Side-chain replacements in a minibinder for acetolactate synthase

The target, acetolactate synthase from Gammaproteobacteria: MTNNKHNETPVAHLSLICTSNSILLERLLQIVRYRGFQVLNMSSNDLDNGDTEVNFLVKGQAKLTTLKKSLETLIDVQQCYLTDDKAKLATLLEMGFSSMNNPFIGNSAQQQAVG

The starting 70-residue minibinder: EIIELRGKNFTIRLDDNGNIQIQFRPGGIGRDAAEALKSLKEFVPENTSSPKAKKNAKQFIRALEVLAKQ

Computed backbone of the complex, before any changes:
């Protein structure tokens, strides 16, 4: 009967819009590691305006808000979206690489905080 | 056109626009990053002619080096 907690480390997704440069991914990953997170999935996508979309699926016990704020201190990071929403995470885990597109960027236009 | 590099515990996908993604199998990230790094480094010189894709692949290779260092 008891649904024992699996002691699984929480999983979260980070979606970043960044100014492109040659060391961008390396610097982002150094911060992710420094804050105690493991990377399960990583992608880099060029945007039409020359910026870079970076996505991480991360696992770790540390505070996600601390990680988000650390990434946001970089001059090259323009936006950083964080979600631990199980529905969005399940979509990422299910589809993998079916389109090379980031489904999280497509959803950023529907902000419901005002409504 | 999407190219897929598959290993036992990882999958790398690349396209002609320089977009790159890696997915790891749960549980074994560090060693799998080193194997992914090797696969990508072997693939790019012979199979990627686009300067943009080569540049982005080199960036991704440096990122994988970070992951491979435990």
């Amino acid at each position: 009967m008891t649904n024992n907690k699996h002691n699984e480390t929480p999983v979260a997704h980070l979606s970043l819009i960044c100014t492109s440069n040659s060391i961008l991914l390396e610097r982002l990953l150094q911060i992710v590691r420094y804050r105690g997170f493991q990377v399960l999935n990583m992608s880099s996508n060029d945007l039409d305006n020359g910026d870079t979309e970076v996505n991480f699926l991360v696992k770790g016990q540390a505070k996600l808000t601390t990680l988000k704020k650390s990434l946001e201190t970089l001059i090259d990071v323009q936006q950083c979206y964080l979600t631990d929403d199980k529905a969005k995470l399940a979509t990422l885990l299910e589809m993998g690489f079916s389109s090379m597109n980031n489904p999280f960027i497509g959803n950023s236009a529907q902000q419901q905080a005002v409504g | 056109e999407i190219i897929e590099l598959r290993g036992k515990n990882f999958t790398i996908r690349l396209d002609d626009n320089g977009n790159i993604q890696i997915q790891f199998r749960p549980g074994g990230i560090g060693r799998d990053a080193a194997e992914a790094l090797k696969s990508l480094k072997e693939f790019v010189p012979e199979n990627t002619s686009s300067p943009k894709a080569k540049k982005n692949a080199k960036q991704f290779i440096r990122a994988l080096e970070v992951l491979a260092k435990q």

The binder's third strand pairs with the target strand that includes L40, M42 and S44. Its second helix lies against target L25, E26, L29 and Q30 and also reaches target D46. All structures and changes in binding described here are predicted, not measured. Each step is compared with the baseline, the best design so far. Replacements are always in the binder, and target residues are marked as such.

1. Is R13F+F24V+F60Q predicted to favour binding or disfavour it? Result: It strongly disfavours it. In the second helix, F60 rests against target L25, M42, S43 and S44, a patch that glutamine only grazes. V24 loses the backbone hydrogen bond and packing with target L40, while F13, in the second strand, meets target I105. Lost aromatic packing is a plausible cause, though no replacement is isolated.

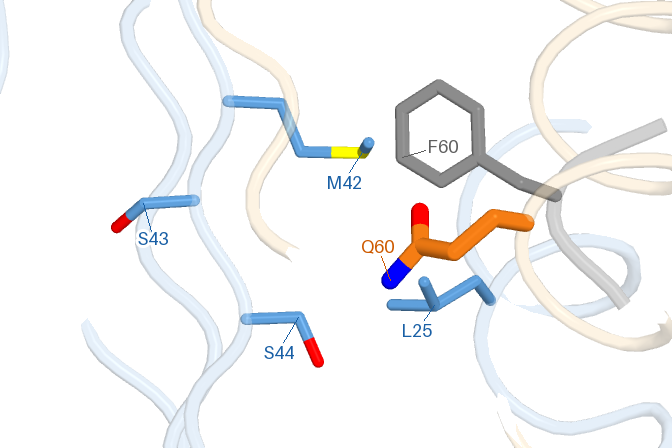
F60Q, with the old side chain gray, the new one orange, and target L25, M42, S43 and S44 blue. In every panel, a dashed line is a polar contact in that particular model; only those that persist from model to model count as bonds in the text.

2. Is any binding benefit expected from R13K+N56H+K69Q? Result: No benefit, no harm. In the second helix, H56 hydrogen-bonds to target D46 as asparagine does, and also leans on it. K13 reaches target F104, and Q69 gives up a faint contact with target R33. The baseline stays.

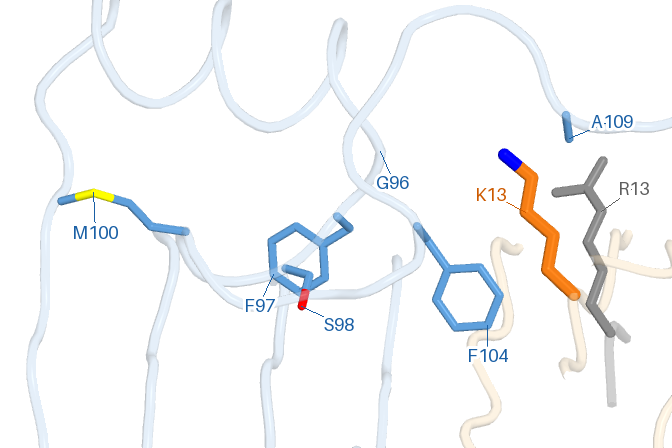
R13K near target F97, S98, M100 and F104.

3. True or false: the I20V+F24Y+Q59N variant is predicted to bind less tightly than the baseline. Result: True. The third strand keeps its backbone bonds to target S44 and L40, and N59 in the second helix still meets target S22. Y24, however, lacks phenylalanine's packing against target L40, which may contribute to the decline.

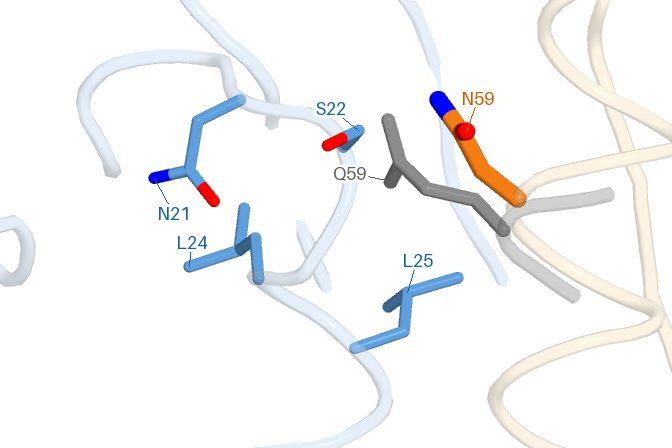
Q59N beside target N21, S22, L24 and L25.

4. Is the Q23N+F24Y+F60E variant modelled as a stronger or weaker binder than the baseline? Result: Far weaker. It cannot be placed reliably on the target, so its contacts are unknown. A charged glutamate would probably suit nonpolar target L25 and M42 poorly, but the two third-strand replacements may share the blame.

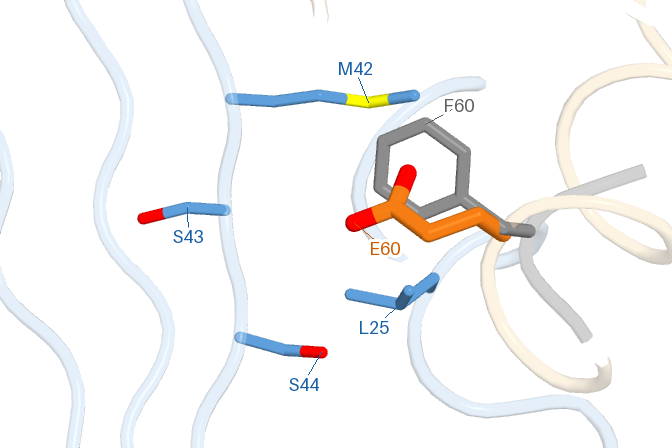
F60E with target L25, M42, S43 and S44.

5. Is the interaction likely to be reinforced by R13K alone? Result: No, it is predicted to stay much as it is. Arginine only brushes the target loop at F97, S98 and M100, while lysine keeps the positive charge and settles against target F104. That exchange brings no evident advantage, and R13 stays.

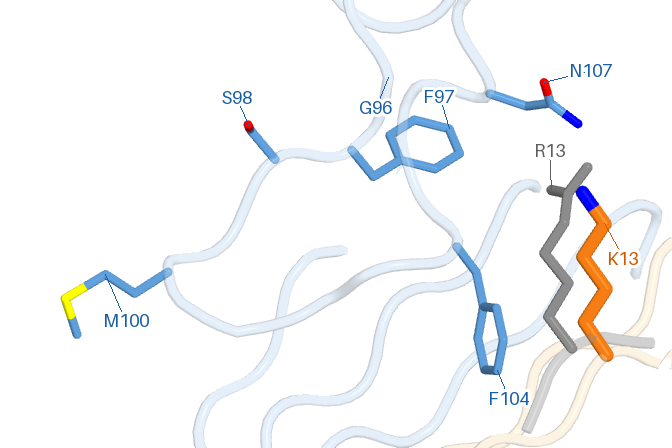
R13K with target F97, S98, M100, F104 and N107.

6. Does I22L+Q59G+L67G compromise predicted binding? Result: Yes, it does. L22 keeps the backbone bond to target M42 but loses the packing there. The glycines largely give up target S22 and L29, the binder shifts, and N56 loses its bond to target D46. Removing two helix side chains may cost both contact surface and helix stability.

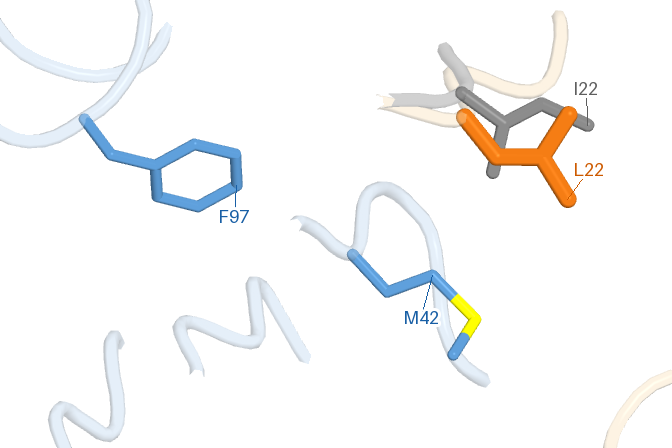
I22L beside target M42 and F97.

7. Does A63G favour or disfavour computed binding? Result: It favours it. A63, in the second helix, presses on target L25, whereas glycine only skims it. Binder L64 now reaches target M42, although Q59 leaves target S22. Removing the methyl group may let the helix settle more comfortably. A63G joins the baseline.

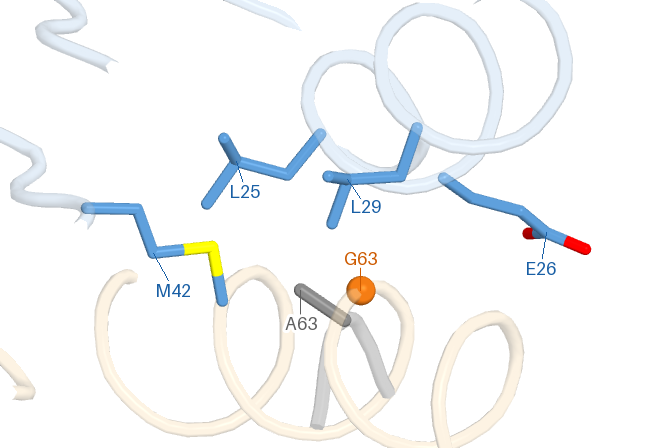
A63G facing target L25, E26, L29 and M42.

8. Is there any predicted binding benefit from Q21S? Result: No benefit, and no harm either. In the third strand, Q21 lies against target N41 and S43 and hydrogen-bonds to the backbone of target G96. Serine keeps only the contact with target S43, suggesting that the longer reach is dispensable. Q21 is retained.

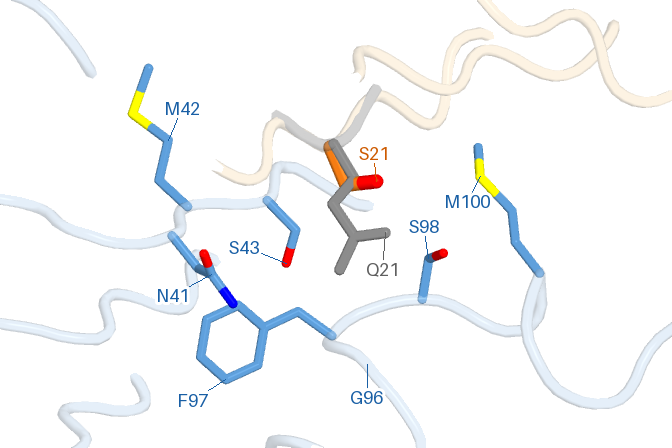
Q21S near target N41, S43, G96 and F97.

9. True or false: the I22V variant is expected to bind less tightly than the baseline. Result: False; it is expected to bind more tightly. Valine, a smaller residue well suited to strands, keeps the backbone bond to target M42 but loses side-chain packing in this model. Q59 gains a hydrogen bond to the backbone of target N21, while K52 loses its salt bridge to target D46. These mixed changes do not clearly explain the gain. I22V is carried forward.

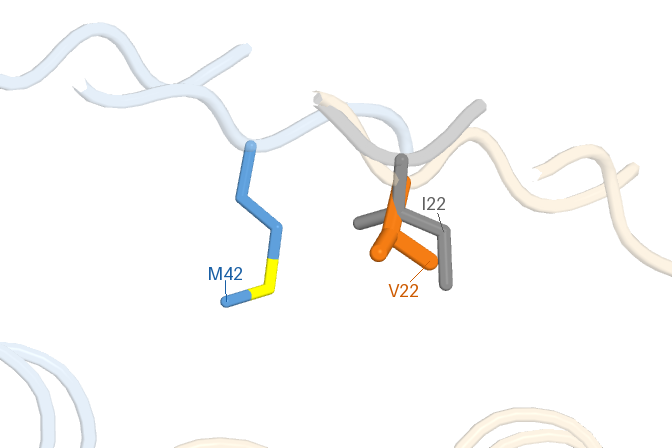
I22V beside target M42.

10. Is the Q59E variant a stronger or weaker predicted binder than the baseline? Result: Weaker. Glutamate touches target S22 but loses the bond to the backbone of target N21, and the return of the salt bridge from K52 to target D46 does not compensate. A likely reason is that glutamine's amide can donate a hydrogen bond, whereas a carboxylate cannot.

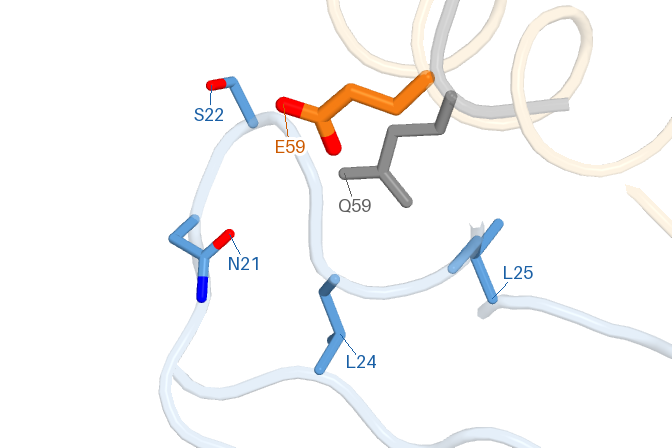
Q59E with target N21, S22, L24 and L25.

11. Is R25L likely to reinforce the interaction? Result: No, it is predicted to undermine it. R25 sits in a loop and only grazes target L40, and leucine finds no lasting contact. The binder shifts, bringing I2 onto target F104 and Q59 onto target L25. The contacts leave the loss unexplained.

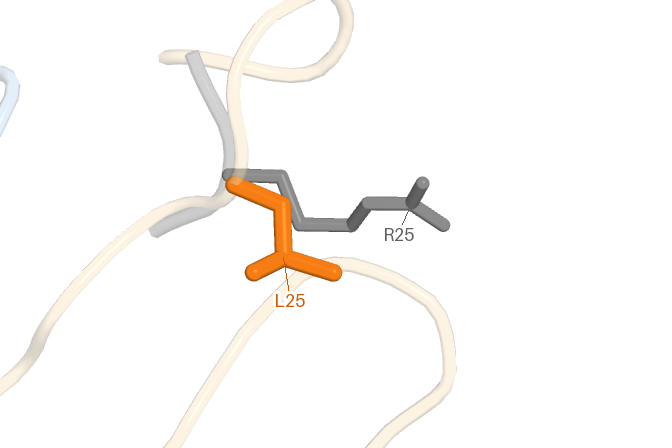
R25L, with the old binder laid onto the new pose and no target residue close enough to draw.

12. Does N56Y+V66F+K69A compromise modelled binding? Result: It doesn't; it strengthens it. Y56 keeps the hydrogen bond to target D46, rests against that residue and extends hydrogen bonds to the backbone of target G50 and D51. F66 covers target L29, Q30 and R33, giving up valine's contact with target E26 and backbone bond to target R33. A69 sheds only a faint contact, and K52 regains its salt bridge. The longer reach of the aromatic rings plausibly helps, though no replacement can be credited alone. All three join the baseline.

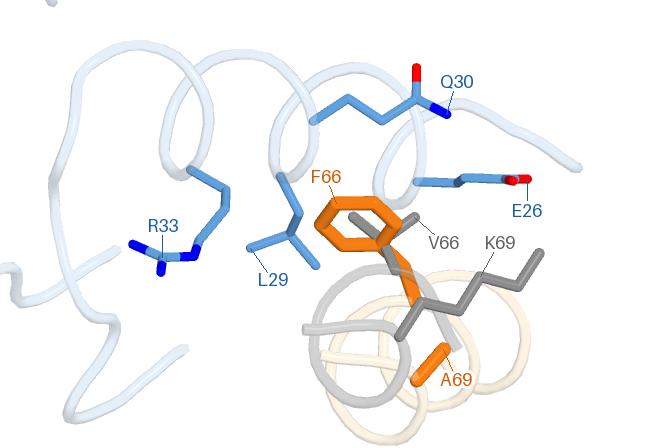
V66F+K69A beside target E26, L29, Q30 and R33.

13. Is Q59S expected to favour binding or disfavour it? Result: It strongly disfavours it. Q59 now hydrogen-bonds to target T52 and the backbone of target N21 while nestling against target L24 and L25. Serine instead meets target S22 and bonds to the backbone of target L25. The binder moves, and Y56 loses its bond to target D51. Serine seems too short to span glutamine's partners.

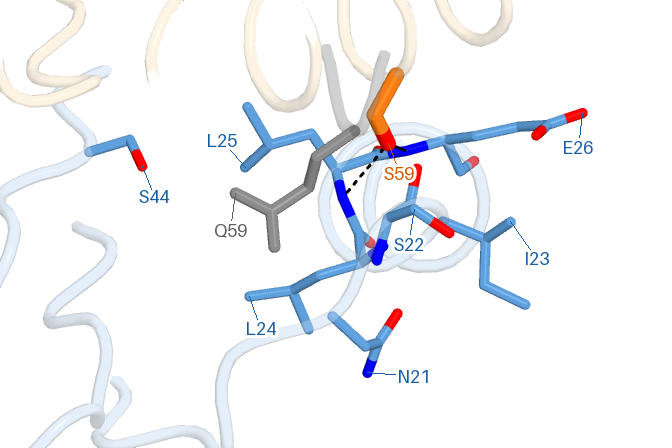
Q59S near target N21, S22, L24 and L25.

14. Is any binding benefit computed for N19M? Result: None, but no harm. In the third strand, methionine stays against target N45 but gives up target F97 and the bond to the backbone of target D46. Elsewhere, gains such as a salt bridge from K55 to target D46 may offset contacts lost by Y56 and Q59. The baseline keeps N19.

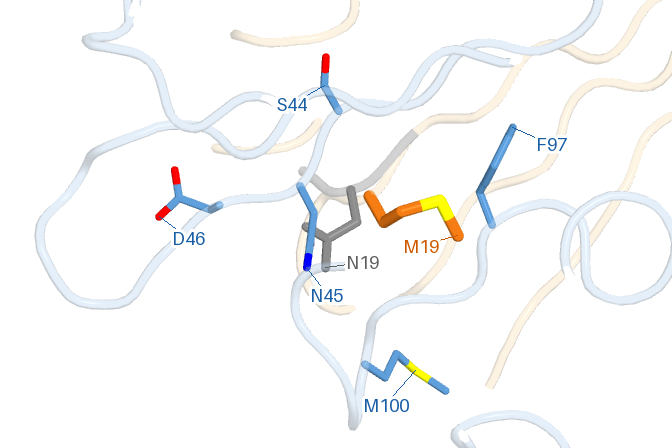
N19M with target S44, N45, D46 and F97.

15. True or false: the R13P+L14P+I20L variant is modelled to bind less tightly than the baseline. Result: True. Both second-strand positions lose touch with target F97, although L20 keeps the backbone bond to target S44. The binder shifts, and N19 loses its bond to target D46. Proline lacks a backbone NH, so two in a row may distort the binder's sheet.

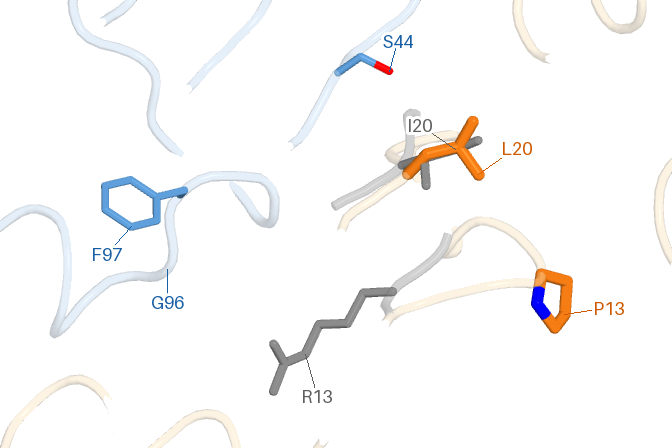
R13P+I20L with target S44, G96 and F97.

16. Is the K52R+F60L+F66V variant predicted to be a stronger or weaker binder than the baseline? Result: Far weaker. No dependable arrangement of the complex emerges. In the baseline, K52 pairs with target D46, F60 covers target L25 and M42, and F66 covers target L29. Arginine keeps the charge, so losing both rings is the likelier cause, though this is an inference.

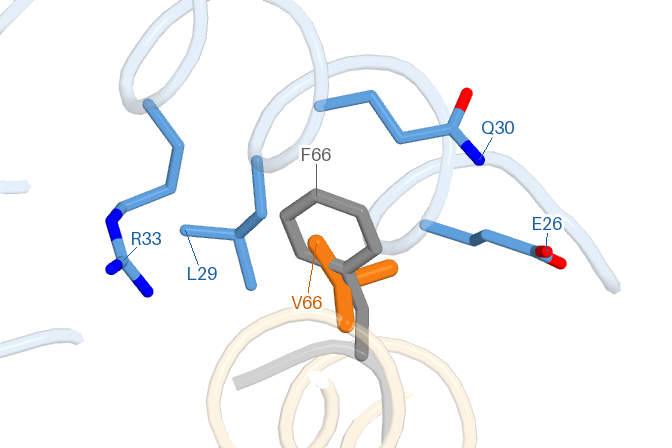
F66V with target E26, L29, Q30 and R33.

17. Is the interaction likely to be reinforced by R13A+I20L+K52P? Result: No, it is predicted to be badly undermined. P52 loses the salt bridge to target D46, A13 leaves target F97, and the binder shifts, though L20 still pairs with target S44. Step 9 improves despite losing that bridge, so proline's effect on the helix, or the other replacements, may matter more.

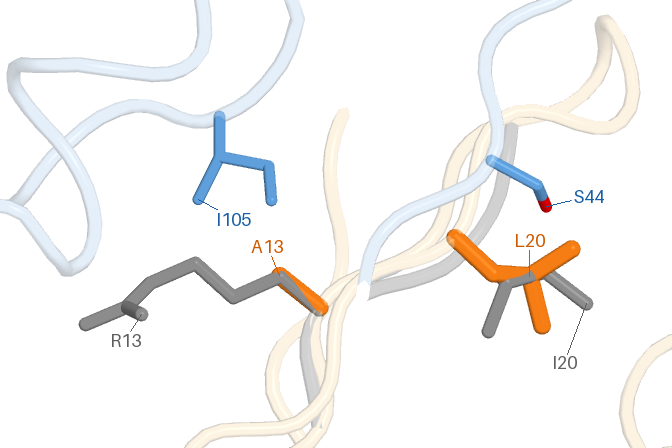
R13A+I20L near target S44 and I105, with the old binder laid onto the new pose.

18. Does F60L alone compromise predicted binding? Result: Yes, severely. Phenylalanine spans target L25, M42 and S43, while leucine reaches only target L25. The binder shifts, and N19 and Y56 lose their bonds to the backbone of target D46 and D51, respectively. Being nonpolar is apparently not enough: a broad ring seems needed to bridge the target's helix and strand.

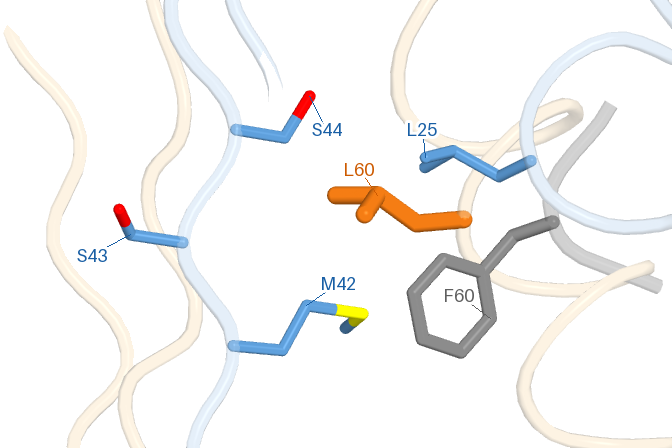
F60L against target L25, M42, S43 and S44.

The best design carries I22V+N56Y+A63G+V66F+K69A. Its interface is modelled with confidence, and it is predicted to bind far better than the start.

Its sequence: EIIELRGKNFTIRLDDNGNIQVQFRPGGIGRDAAEALKSLKEFVPENTSSPKAKKYAKQFIRGLEFLAAQ

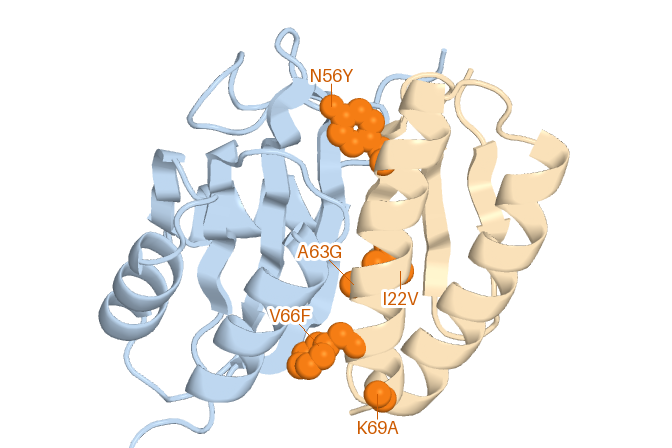
The final complex, with the target pale blue, the binder pale orange and the side chains that differ from the start as orange spheres.

For this target, the predictions favour a strand whose backbone at binder positions 20, 22 and 24 pairs with target S44, M42 and L40, with valine preferred to isoleucine at 22. On the neighbouring helix, they favour phenylalanine at 60 across target L25 and M42, glutamine's long, neutral amide at 59 near target N21 and T52, and tiny glycine at 63 opposite target L25. Tyrosine at 56, reaching target D46, G50 and D51, and phenylalanine at 66, over target L29, Q30 and R33, are favoured as a set with alanine at 69.

R13K, Q21S and N19M are each tolerated without gain. The predictions argue against removing the ring at 60, putting a short or acidic side chain at 59, or placing leucine at 25. With less certainty, since these appear only in combinations, they also discourage proline at 13, 14 or 52, replacing F24, and reducing L67 to glycine.